Fitting a minibinder to a Paenibacillaceae post-transcriptional regulator

The surface this 91-residue minibinder covers is mostly helical, with nonpolar side chains lying among acidic and other polar ones. It belongs to a post-transcriptional regulator from Paenibacillaceae. Every structure, gain, loss and tie below is computed rather than measured.

Target sequence: MDSTIEEMDGQELEEAIELLCCSKAEELRLVGYEHVTSKDVWNCISHKYEKHGVPQLHQLVNDILSLKATSFMNYMTLSAYRGSSF

Starting binder: SDKKARKLTLRNMKKLIKLIKKAKSAKQRRLLIGFLLTGIEAVLNGGFGFSKKEDFQEFADFFDEEKDDFKEVLDEETYNAIKERIKKKLN

Backbone model:
């Protein structure tokens, strides 16, 4: 519920973040992970924030843009091992 | 390391510029420009490993090297305003 990001309204912020996640998902599909969706990217990124909360906007943007295929695949592997939904 | 963080941040700004150039609507373009400006502001406030005078010189060099792209997506007036802010960090 609570957000540390207050300069955009919440819907505009979600739309902008979705654009970044879609771009990253396309990047991952191009390198061979053909079924990756923007939701998968967001789940991977947001998982890092479960313990300490969502960072400032500039850091969140950098985290999405910097997400590497290896880090993404490690997350997906751990999620499968724990029995979590993909 | 700070050096790795700086290089990654500069690379990500180039990625954002590419996305802005490809934006399908004026709304998408404005939102992505907002992200670019937020990142620049973070650098100028000492984030992403830019804490020393030489780090701000690194950013100044990058901003000038990529000036055509920055001017295209931000307009010349905004580019010049940011350049002046960088100049103040170097003084």
């Amino acid at each position: 519920m609570d957000s540390t990001i207050e300069e955009m309204d919440g819907q505009e912020l979600e739309e902008a973040i979705e654009l970044l996640c879609c771009s990253k998902a396309e990047e991952l599909r191009l390198v061979g992970y053909e079924h990756v969706t923007s939701k998968d990217v967001w789940n991977c990124i947001s998982h890092k924030y479960e313990k300490h909360g969502v960072p400032q906007l500039h850091q969140l943007v950098n985290d999405i843009l910097s997400l590497k295929a290896t880090s993404f695949m490690n997350y997906m592997t751990l999620s499968a091992y724990r029995g979590s939904s993909f | 390391s700070d050096k790795k963080a700086r290089k990654l941040t500069l690379r990500n700004m180039k990625k954002l510029i590419k996305l802005i150039k490809k934006a399908k609507s004026a709304k998408q373009r404005r939102l992505l420009i907002g992200f670019l400006l937020t990142g620049i502001e973070a650098v100028l406030n000492g984030g992403f490993g830019f804490s020393k005078k030489e780090d701000f010189q690194e950013f100044a060099d990058f901003f000038d090297e990529e000036k055509d792209d920055f001017k295209e997506v931000l307009d010349e007036e905004t580019y010049n305003a940011i350049k002046e802010r960088i100049k103040k960090k170097l003084n």

Each variant is compared with the working design, the best so far. Substitutions come in pairs, so neither one alone can take the credit or blame.

Q: Is K27→R + G34→K a good idea or a bad idea for binding?

A: A good idea: predicted affinity rises. In the binder's second helix, R27 keeps the salt bridge to target E15 and adds one to E12. K34 rests against target M8, where glycine had no steady contact. Positive side chains plausibly suit this acidic patch. Both substitutions carry forward.

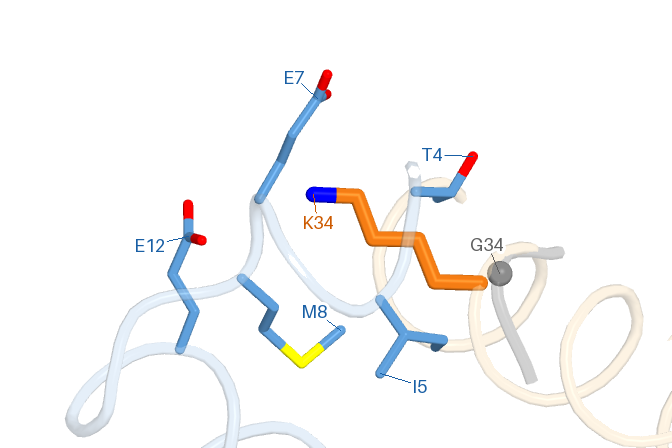
G34→K, with the old residue in gray, the new in orange, and target residues including M8 and E12 in blue. Throughout, dashed lines are the polar contacts of just the one model drawn; the discussion ignores those that don't recur across predictions.

Q: In which direction does L31→K + E41→W push binding?

A: Sharply downward, in the prediction. Binder L31 lay against target E12, E15 and A16, and binder E41 against target M1 and D2. The variant cannot be placed reliably, so disrupted packing is only a guess.

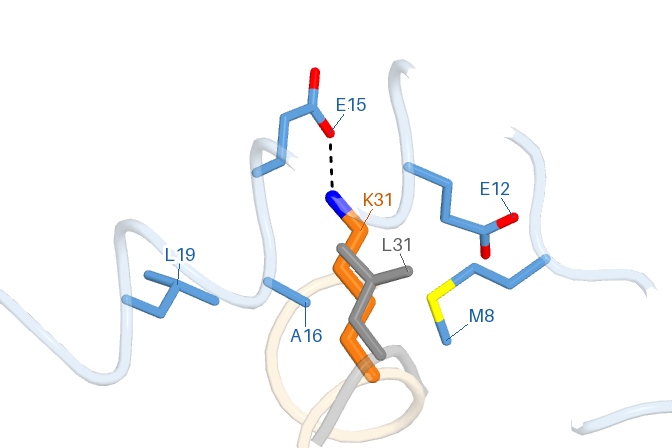
L31→K beside target E12, E15 and A16.

Q: What does N12→K + A42→L do to the interaction?

A: It greatly loosens the modelled interaction. In the binder's first helix, N12 hydrogen-bonded to target N62 and S66; in the second, A42 touched target H58. The new arrangement is uncertain, but lysine cannot both donate and accept hydrogen bonds as asparagine does, and leucine may be too bulky.

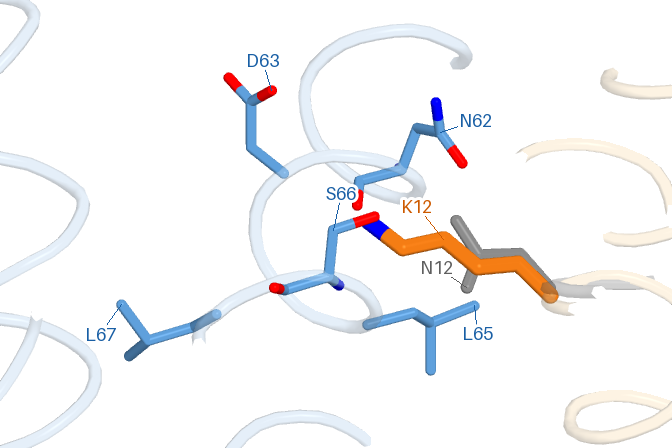
N12→K, overlaid on the earlier design's pose, near target N62, L65 and S66.

Q: Does L19→G + R85→E make a better or a worse binder?

A: A far worse one, as computed. Binder L19 leaned on target S23, while R85, in the fourth helix, only grazed target M1. No trustworthy complex emerges, though glycine may cost both packing and helix stability.

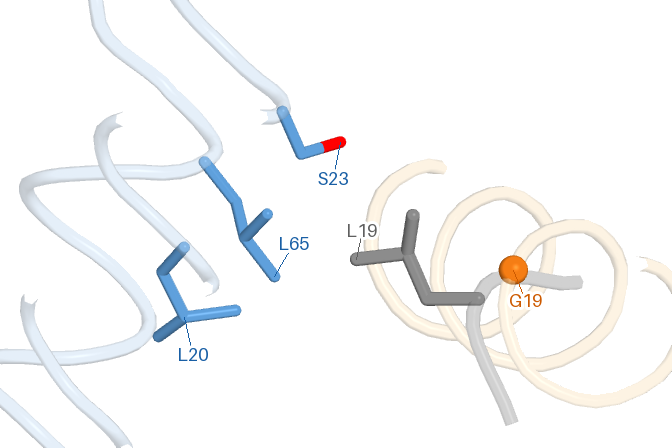
L19→G near target L20, S23 and L65.

Q: Does Q28→M + E41→D reduce the binder's hold?

A: Yes, the predicted hold is much reduced. M28 keeps glutamine's contact with target L19 and reaches E15, but binder R27 and L31 stop packing against that glutamate. The shorter D41 loses target M1 and D2. These losses may outweigh the gain.

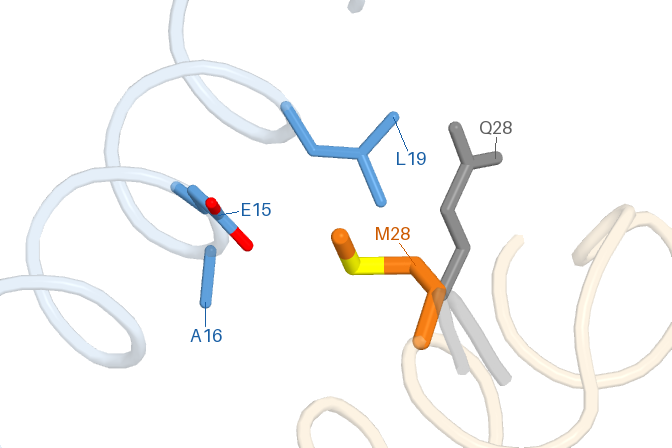
Q28→M beside target E15, A16 and L19.

Q: F35→L + F48→E: good or bad for binding?

A: Good, with higher expected affinity. L35 stays in the target's nonpolar patch of A16, L20, L57 and V61, trading L13 and I17 for M8. In a binder loop, E48 hydrogen-bonds to target H58 and N62, which phenylalanine merely pressed against, so it probably suits these polar neighbors better. Both join the working design.

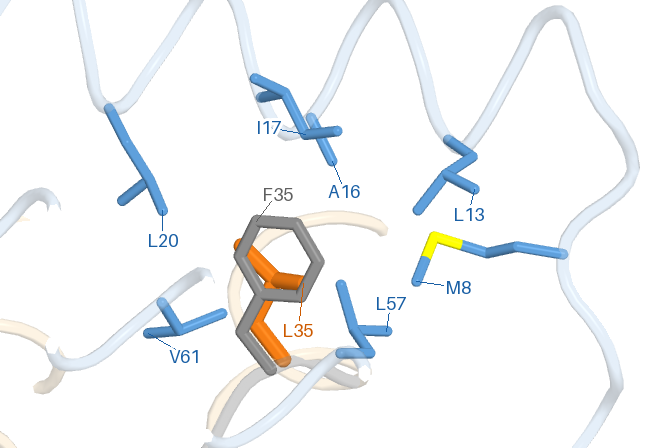
F35→L among target M8, A16, L20, L57 and V61.

Q: Which way does N12→F + L31→M move binding?

A: Steeply downward, by prediction. F12 touches target V61 and N62 but cannot make asparagine's hydrogen bonds to N62 and S66, and binder T9 loses its bond to target N62 too. M31 keeps target E12 and E15 and adds M8, so the broken polar network is the likelier cause.

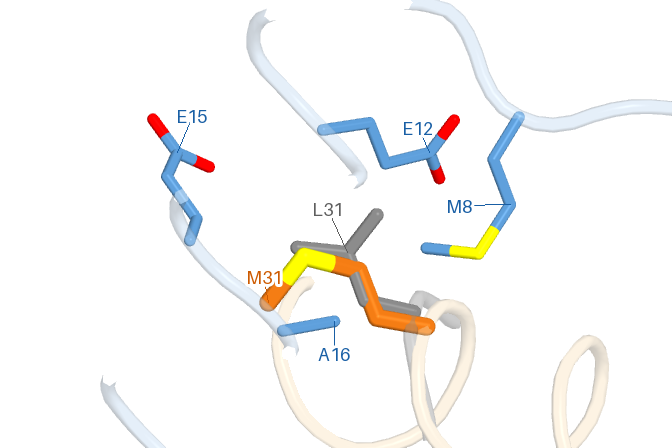
L31→M near target M8, E12 and E15.

Q: How does L32→F + T38→I affect the interaction?

A: Hardly at all; the computed interaction holds. F32 adds target L20 to the existing L19 contact, and I38 covers target L57 and H58 as threonine did. Binder N12 loses its bond to target S66, perhaps offsetting the extra packing. Neither substitution is kept.

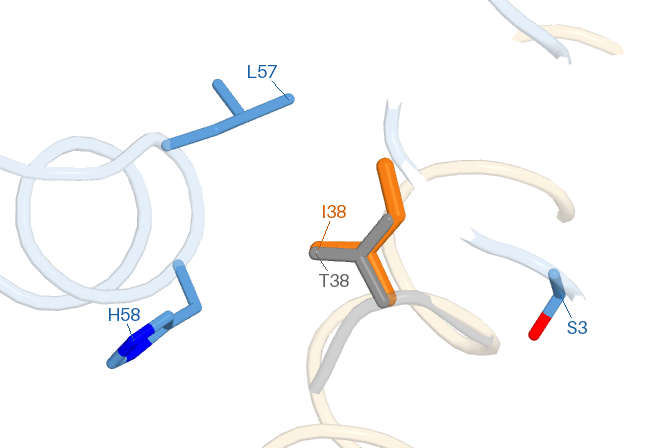
T38→I beside target L57 and H58.

Q: Is the binder better or worse with L8→R + G39→L?

A: Better, as modelled. Binder position 8 trades contact with target S66 for packing on N62 and a salt bridge to D63. L39 settles against target H58 and V61, where glycine only brushed H58, although binder L35 lets go of that valine. Pairing a charge and filling a gap may both help. The working design takes both.

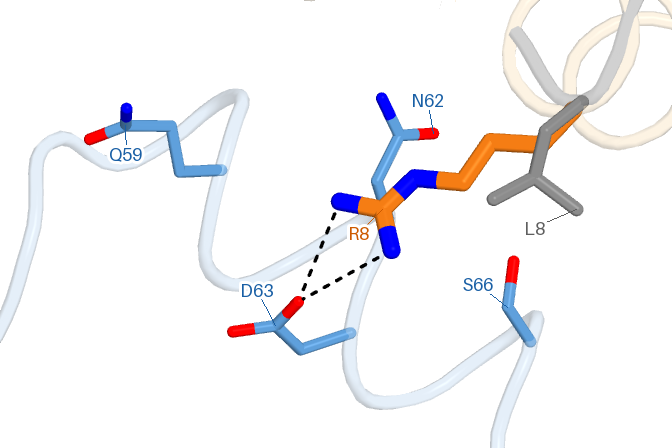
L8→R near target N62, D63 and S66.

Q: Does K15→Y + L35→M weaken the hold?

A: No, the predicted hold is about the same. Y15 removes a positive charge near target K24 and hydrogen-bonds to target E27, but gives up lysine's bond to the target's L65 backbone. M35 swaps target L57 for M8. The trades seem to cancel, and the working design stays.

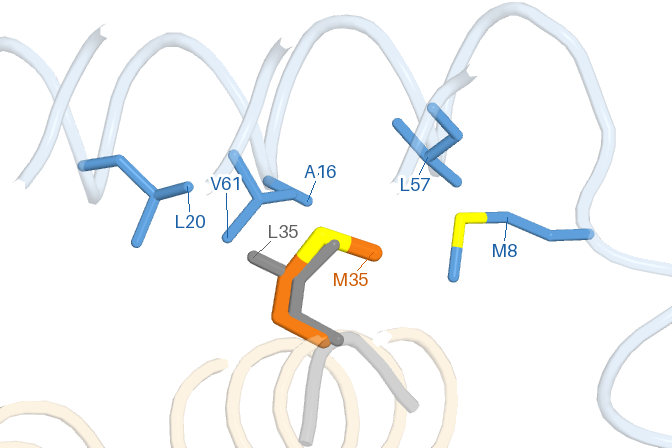
L35→M among target M8, A16, L20 and L57.

Q: Is L19→E + L31→I good or bad for binding?

A: Neither, really; modelled binding holds steady. Binder E19 adds a hydrogen bond to its neighbor, target S23, but sits near the like charge of target E26. I31 keeps target E15 and L19 while exchanging E12 for A16, apparently much like leucine. The pair is set aside.

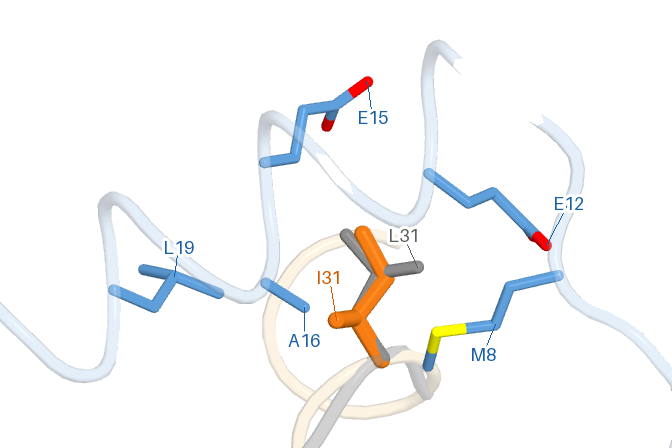
L31→I beside target E15, A16 and L19.

Q: Where does L31→N + L35→Y send binding?

A: Downward, in the computation. N31 scarcely reaches target E15 and L19, where leucine sat snugly. Y35 broadens its nonpolar contacts and bonds to the target's A16 backbone, but binder K34 leaves target M8. A short polar residue at 31 may cost more than tyrosine returns.

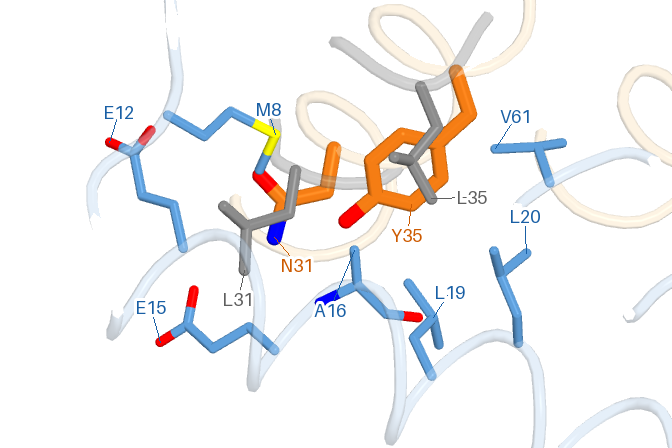
L31→N + L35→Y near target E15, A16, L19 and L20.

Q: What happens to the interaction with R27→K + K34→L?

A: Nothing notable is predicted. K27 preserves the salt bridge to target E15. L34 still touches target M8 but loses the bridge to E12, which binder R30 picks up, possibly compensating. The working design keeps R27 and K34.

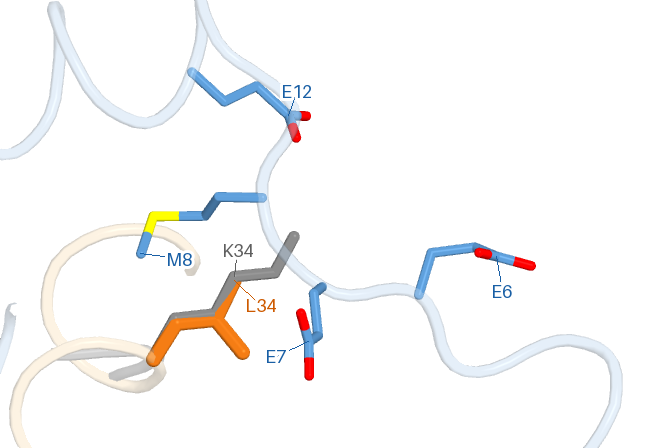
K34→L beside target E6, M8 and E12.

Q: Does L31→K + T38→F leave a better or a worse binder?

A: A much worse one, by prediction. K31 retains leucine's contacts and even forms a salt bridge with target E15. However, F38 loses threonine's contact with target H58, and binder L39 slips off target V61. The ring may crowd the interface, or partly burying lysine's charge may be costly.

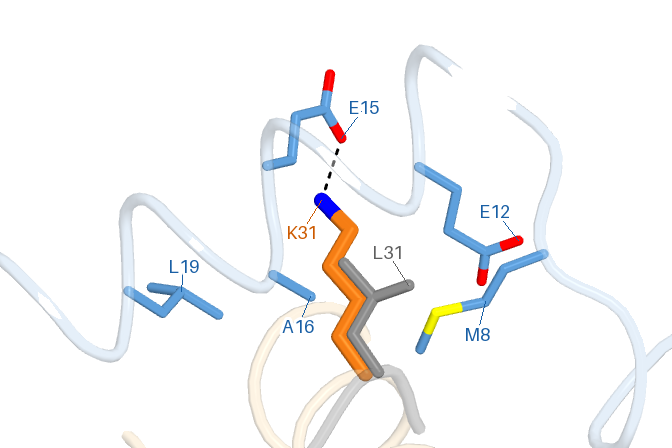
L31→K among target E12, E15 and L19.

Q: Is the hold reduced by L32→F + A42→T?

A: No, the expected hold is essentially unaffected. F32 again reaches target L20 as well as L19, and T42 meets target H58 as alanine did. Both sites seem to tolerate this extra bulk, but neither change is kept.

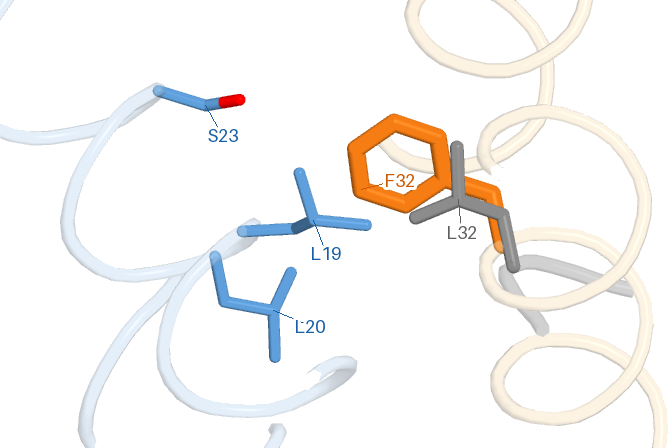
L32→F near target L19, L20 and S23.

Q: D2→A + Q28→K: good idea or bad?

A: Neither; computed binding stays level. Binder position 2, in a loop, has no steady target contact either way. K28 lies against target L19 as glutamine did, presumably through its carbon chain. The working design is unchanged.

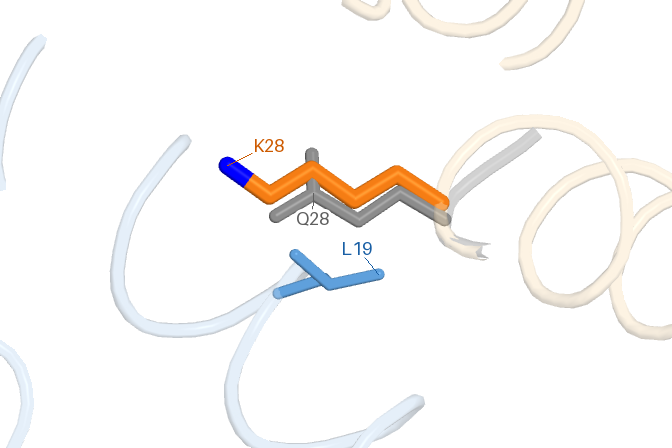
Q28→K beside target L19.

Q: In which direction does L19→R + L31→F take binding?

A: Downward, as modelled. R19 keeps its contact with target S23, adding a hydrogen bond there and a salt bridge to target E27. F31 keeps target E15 and gains A16 but loses E12 and L19. The ring may fit poorly, though the contacts do not clearly explain the drop. The pair is dropped.

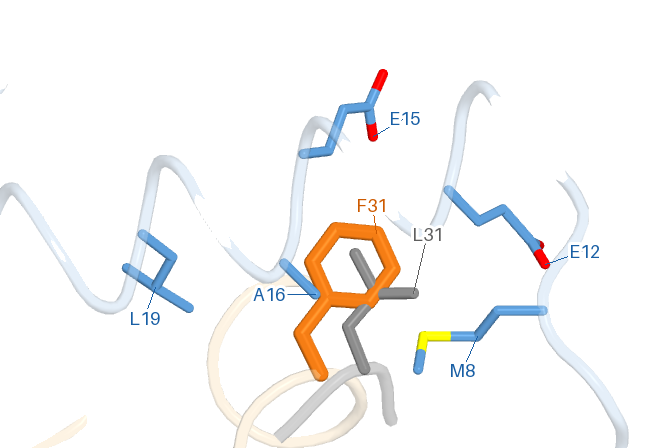
L31→F near target E12, E15, A16 and L19.

The best design overall carries L8→R + K27→R + G34→K + F35→L + G39→L + F48→E. Its interface is confidently modelled, and it is predicted to bind far better than the start.

Final sequence: SDKKARKRTLRNMKKLIKLIKKAKSARQRRLLIKLLLTLIEAVLNGGEGFSKKEDFQEFADFFDEEKDDFKEVLDEETYNAIKERIKKKLN

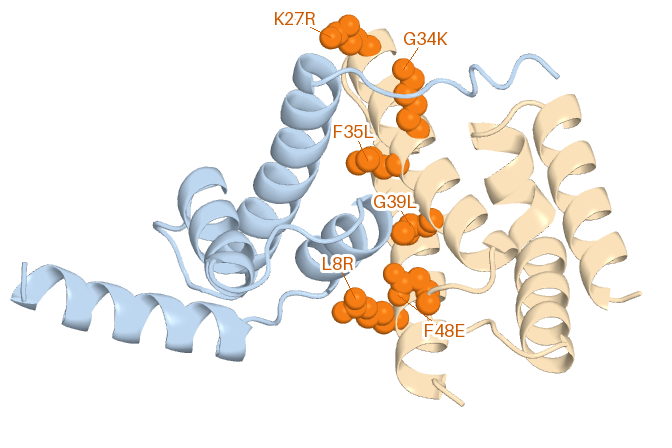
The final complex, with the target pale blue, the binder pale orange, and side chains that differ from the start as orange spheres.

The predictions favor a nonpolar center on the binder's second helix: leucine at 35 against target A16, L20 and L57, leucine at 39 against target H58 and V61, and leucine or isoleucine at 31 against target E15 and L19. Methionine at 35 and phenylalanine at 32 appear tolerated.

Around that center, they favor positive side chains at binder 8, 27 and 34, facing target D63, E15 and E12 respectively, though binder R30 may cover for K34. Hydrogen-bonding groups at binder T9, N12 and E48 converge on target N62 and extend to its neighbors H58 and S66.

They disfavor variants with lysine or phenylalanine at binder 12, glycine at 19, phenylalanine at 38, a replacement for E41, or lysine, asparagine, methionine or phenylalanine at 31, although each warning rests on paired substitutions.